# Antibody Fv variants against a Corynebacterium YbjN domain-containing protein

The target is a YbjN domain-containing protein from Corynebacterium.

Target sequence: MRAINLARVATAFKNIGVETELDSNQLNIIQLRVPIAASVESGQLLVLAADWDLELDNTPELQRDLFFRINDFHRKYTRIKIAMDTENEHAVLSFFDVISCHPGLSDSLLELTLQSSLGGLIHAAYELSSQIPGADVSPAPTTEWGGV

Starting Fv, numbered sequentially along each chain: VH: EVQLVESGPALVKPTQTLTLTCSFSGFSESLDGVWVSWIRQPPGKALEWLALINLDEGSNYITYSSSLKTRLTISKDTSKSQVVLTMTNMDPVDTATYYCARNGLDDEYFDFYIDLWGRGTLVTVSS VL: QPVLTQPPSASGTPGQRVTISCSGSSSNFGLYDMSWYQQVPGTAPKLLIYGNNFRPSGVPDRFSGSKSATSASLAISGLQSEDEADYYCAATDISEYYKTVFGGGTKLTVL

All structures and binding changes are computational predictions, not laboratory measurements.

## 1. Light S27H/G30M/I94V

Light S27H/G30M/I94V is predicted to diminish binding. In the starting design, light S27 in CDR-L1 makes a backbone hydrogen bond with target Q31, light G30 grazes target I16–V18, and light I94 in CDR-L3 packs against target G119 and I122. Methionine may crowd the glycine site, but the variant cannot be placed reliably, so the cause is unresolved. The starting design remains the incumbent.

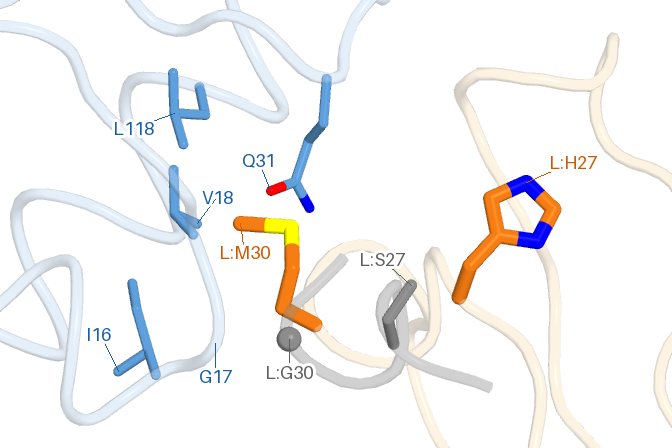
Light G30M and S27H near target I16–V18 and Q31, with old side chains gray, new ones orange and target residues blue. In every panel, a dashed line is a polar contact in that particular model; the discussion ignores those that don't recur across predictions.

## 2. Light L31F/D33T/S95A

Light L31F/D33T/S95A is predicted to boost binding and becomes the incumbent. Light L31 only skims the target, whereas F31 packs against target V18, Q31, L32, I122 and W145, suggesting that a broad ring better fills this largely nonpolar site. Light T33 brushes target Q115, and light G30 gains a backbone hydrogen bond there. Light A95 keeps the backbone bond to target Y126 while exchanging P141 for W145. No single substitution can be credited.

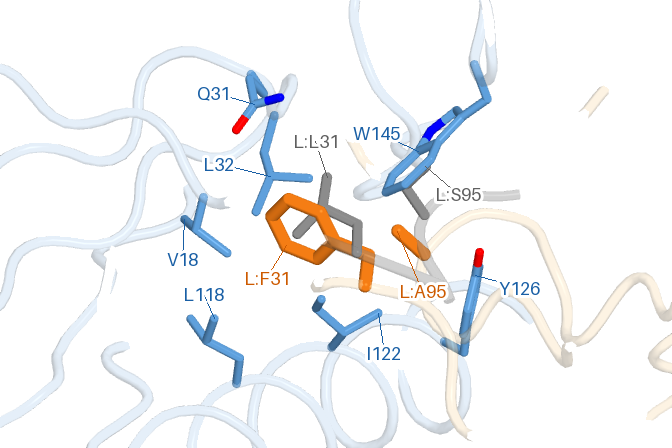
Light L31F and S95A with target V18, Q31, L32, I122, Y126 and W145.

## 3. Light F31L/A95P

Light F31L/A95P gives a predicted loss, and the incumbent stays. Restoring leucine shrinks the packing of light 31 to target Q31 alone. Light P95 meets target I122 and P141 but lacks the backbone hydrogen bond to Y126, perhaps because proline constrains the loop. Either substitution could be responsible.

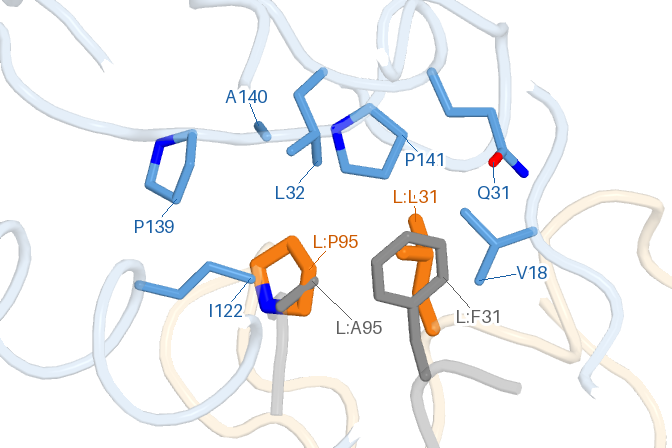
Light A95P and F31L with target V18, Q31, L32, I122 and P139–P141.

## 4. Heavy L105P, light Y97H

Heavy L105P with light Y97H is predicted to bind more weakly and is dropped. Heavy L105 in CDR-H3 rests against target Y77 and H123, whereas proline holds no consistent contact. Light H97 still packs on target Y126 and adds a backbone hydrogen bond to it, so the lost leucine packing seems the likelier cause.

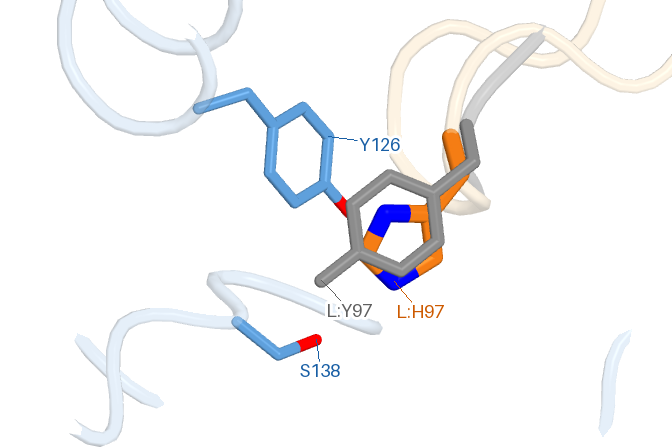
Light Y97H beside target Y126 and S138.

## 5. Heavy D107E, light S26G

Heavy D107E with light S26G is predicted to be neutral, leaving the incumbent in place. The longer acid at heavy 107 keeps both its charge and its packing on target Y77. Light G26 loosens the contact with target G146, near the C-terminus, which appears to matter little.

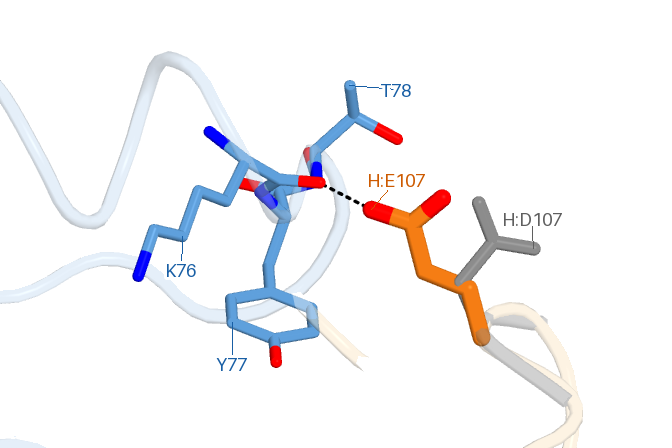
Heavy D107E beside target K76, Y77 and T78.

## 6. Heavy G58T/F110L, light F31L

Heavy G58T/F110L with light F31L is predicted to be severely damaging and is discarded. No dependable binding mode emerges. In the incumbent, heavy G58 makes no lasting contact, while heavy F110 lies against target R79, I80, G119, G120 and H123. Helical glycines leave a flat surface suited to a ring, so removing this phenylalanine along with light F31 plausibly weakens both anchors.

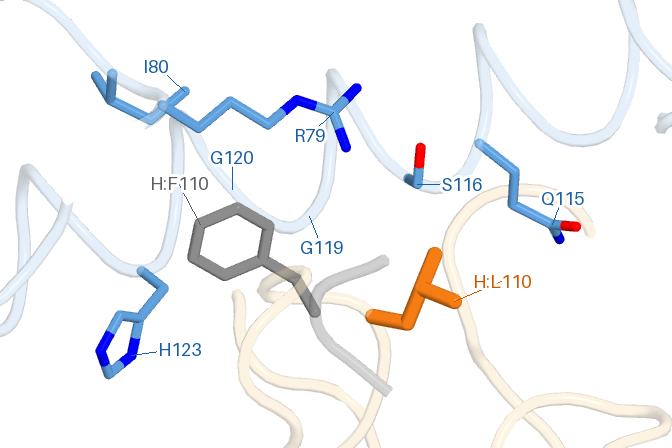
Heavy F110L with target R79, I80, G119, G120 and H123.

## 7. Light N28F/Y32E

Light N28F/Y32E is predicted to be tolerated but does not displace the incumbent. Both CDR-L1 positions give up packing on target W145; light F28 now grazes target G17, and light E32 grazes Q115. Backbone hydrogen bonds from light 30 and 32 to target Q115 disappear, while one forms between light I94 and target Y126. The lost contacts may be minor or offset.

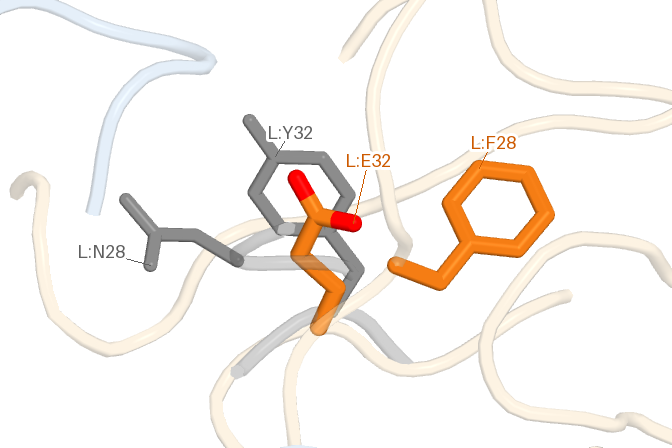
Light N28F and Y32E, with the earlier binder overlaid on the new pose and no target residue near enough to draw.

## 8. Heavy F110W, light S26R

Heavy F110W with light S26R leaves predicted binding essentially unchanged, and the incumbent stands. Heavy W110 still covers target G119, G120 and H123, trading R79 and I80 for Y77, which suggests that either aromatic ring suits this surface. Light R26 adds a hydrogen bond to the target E144 backbone and packing on W145, without net benefit.

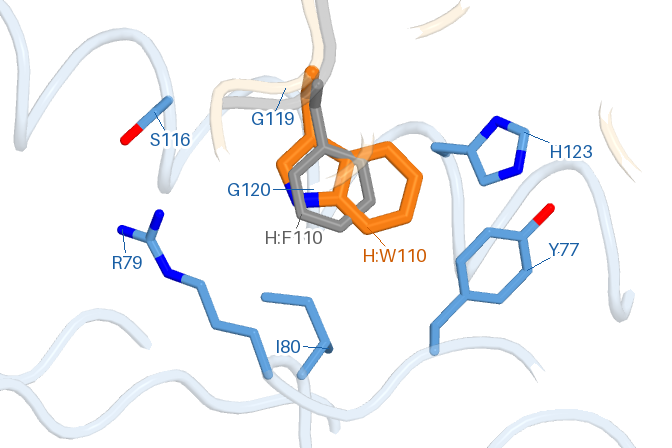
Heavy F110W with target Y77, R79, I80, G119, G120 and H123.

## 9. Heavy L105Y/Y109L, light G30S

Heavy L105Y/Y109L with light G30S produces a large predicted loss and is not retained. The model finds no trustworthy arrangement for the complex. The substitutions enlarge heavy L105 beside target Y77 and H123, remove the heavy Y109 ring from target L112 and S116, and add a side chain where light G30 bonds to target Q115. Any of these could disturb the fit.

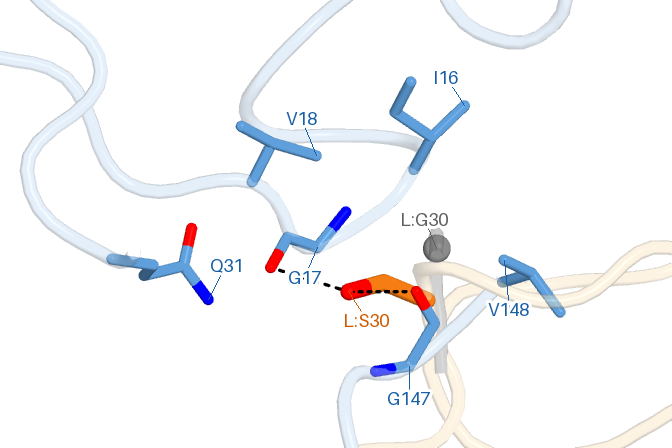
Light G30S near target I16–V18, Q31, G147 and V148.

## 10. Heavy Y109I/F110L

Heavy Y109I/F110L is predicted to be strongly deleterious, so the incumbent stays. In the incumbent, these adjacent CDR-H3 rings cover the target helix from L112 to H123. Smaller, branched side chains probably cannot reproduce that broad contact, although the variant's placement is too uncertain to show this.

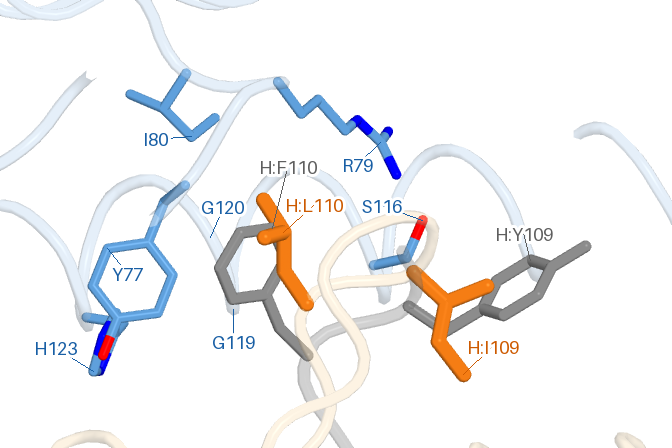
Heavy F110L and Y109I with target Y77, R79, I80, S116, G119, G120 and H123.

## 11. Light Y32E/D93I

Light Y32E/D93I is predicted to be neutral and is not carried forward. Light E32 loses packing on target W145 but keeps the backbone hydrogen bond to Q115, which need not depend on a ring. Light I93 packs on target W145, as aspartate does. New contacts from light F31 to target L118 and light E96 to target P141 bring no overall gain.

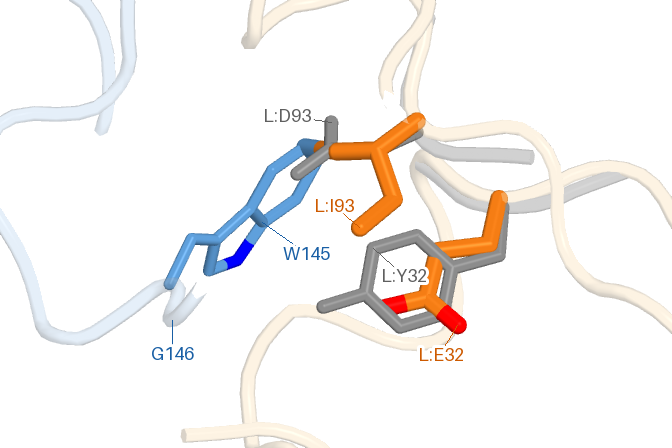
Light Y32E and D93I near target W145 and G146.

## 12. Heavy L105I, light F31H

Heavy L105I with light F31H is predicted to diminish binding sharply and is set aside. No credible complex is obtained. Polar histidine may be a poor match for target V18, L32 and I122, and the β-branch of isoleucine may fit less well against target Y77 and H123. Their effects cannot be separated.

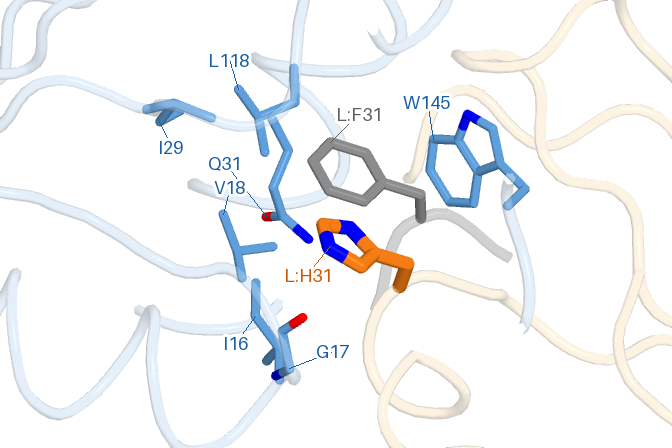
Light F31H overlaid on the earlier design's pose, near target V18, I29, Q31, L118 and W145.

## 13. Heavy G33Y/D111F

Heavy G33Y/D111F yields a large predicted gain and becomes the incumbent. Heavy G33 in CDR-H1 scarcely reaches target Y77, whereas tyrosine packs against both K76 and Y77. Heavy D111 has no stable contact, but phenylalanine reaches target L112. Both rings seem to bury previously underused surface, though their shares are unknown. Light I94 and Y98 also gain contacts with target Y126, while light G30 loses its bond to target Q115.

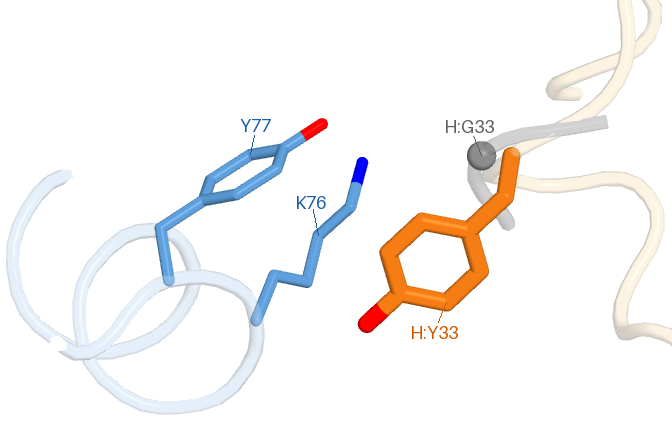
Heavy G33Y beside target K76 and Y77.

## 14. Heavy D32N, light N28E/A91Y

Heavy D32N with light N28E/A91Y is predicted to be deleterious, and the incumbent holds. Heavy N32 keeps the backbone hydrogen bond to target K76 and adds packing, but removes a negative charge beside that lysine. Light E28 only brushes target P141, and light Y91 loses alanine's faint contact with target W145. Elsewhere, heavy D107 leaves target Y77 and heavy F110 leaves target G119, losses that may outweigh new backbone bonds to target Q115 and S116.

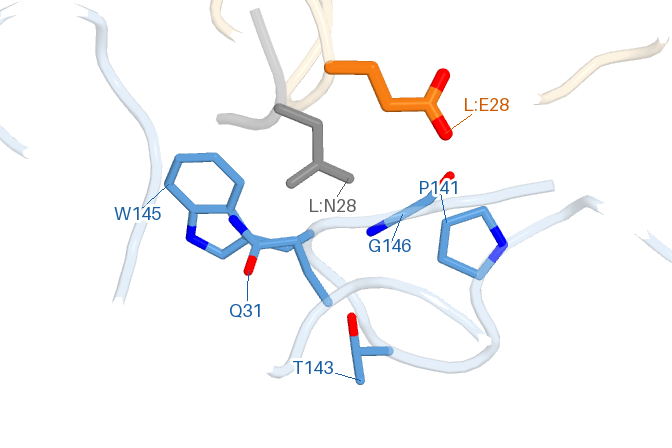
Light N28E near target Q31, P141, T143 and W145.

## 15. Heavy G58L/F112L

Heavy G58L/F112L is predicted to be advantageous and becomes the incumbent. In CDR-H2, heavy L58 extends glycine's glancing contact with target Q131 to R69 and D72, while heavy 112 has no persistent contact in either form. Heavy S59 gains packing on target Q131 and light I94 on target G119, but other contacts fade, including that of heavy L105 with target H123. The contacts do not clearly explain the gain.

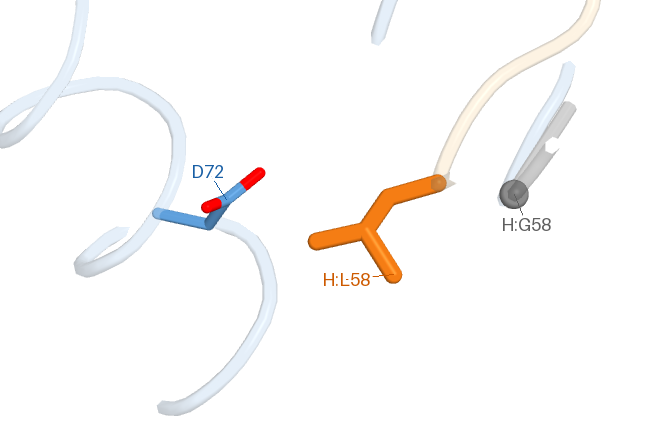
Heavy G58L near target D72.

## 16. Light E96L/Y98H

Light E96L/Y98H is predicted to bind more weakly and is not adopted. Light L96 packs against target P141 and E144, where glutamate only grazes P141. Light H98 preserves the hydrogen bond to target H123 but loses tyrosine's packing on it, suggesting that the larger ring contributes more than the added peripheral contact.

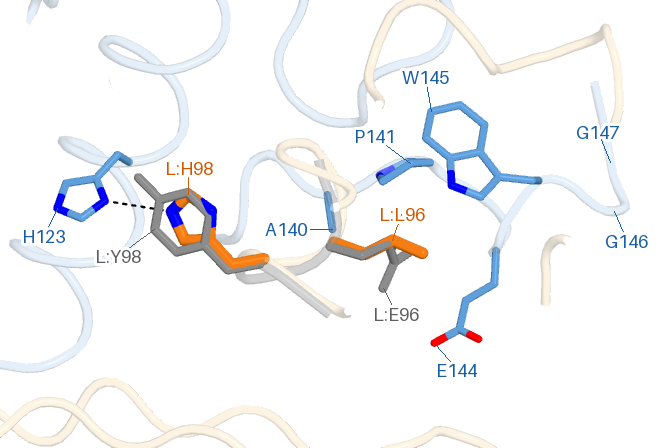
Light E96L and Y98H with target H123, P141, E144 and W145.

## Final design

Variant 15 is the best overall, with a confidently modelled interface and a large predicted gain over the start. It carries heavy G33Y/G58L/D111F/F112L and light L31F/D33T/S95A.

Final sequence: VH: EVQLVESGPALVKPTQTLTLTCSFSGFSESLDYVWVSWIRQPPGKALEWLALINLDELSNYITYSSSLKTRLTISKDTSKSQVVLTMTNMDPVDTATYYCARNGLDDEYFFLYIDLWGRGTLVTVSS VL: QPVLTQPPSASGTPGQRVTISCSGSSSNFGFYTMSWYQQVPGTAPKLLIYGNNFRPSGVPDRFSGSKSATSASLAISGLQSEDEADYYCAATDIAEYYKTVFGGGTKLTVL

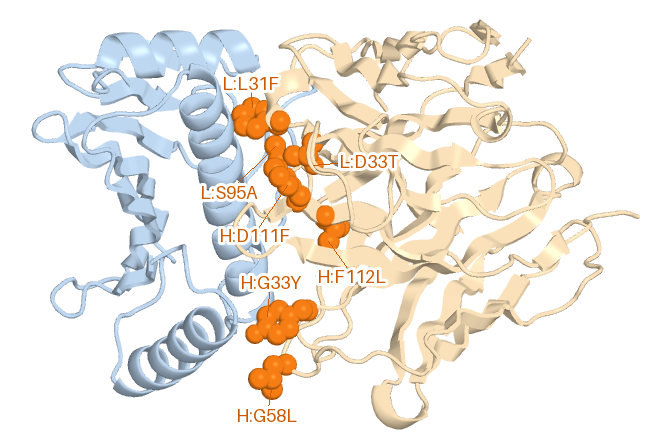
The final complex, with the target pale blue, the binder pale orange and side chains that differ from the start as orange spheres.

## What the target wants

The predictions favor aromatic coverage of the target helix from L112 to Y126. Heavy 110 suits phenylalanine or tryptophan over target G119, G120 and H123, with heavy Y109 and F111 against target L112. Light Y98 packs and hydrogen bonds at target H123, while light Y97 and the light A95 backbone engage target Y126.

On the flanks, they favor light F31 against target V18, L32 and I122, heavy Y33 at target K76, and heavy L105 at target Y77. Heavy D32 forms a salt bridge with target R75 in the final model. Light 26, 32 and 93 appear permissive, and extra contacts near the target's C-terminus offer little evident benefit.

The predictions argue against aliphatic residues at heavy 109 and 110, leucine or histidine at light 31, and replacing heavy L105 or light G30. Proline at light 95 and histidine at light 98 also warrant caution. Because every variant combines substitutions, these preferences remain inferences.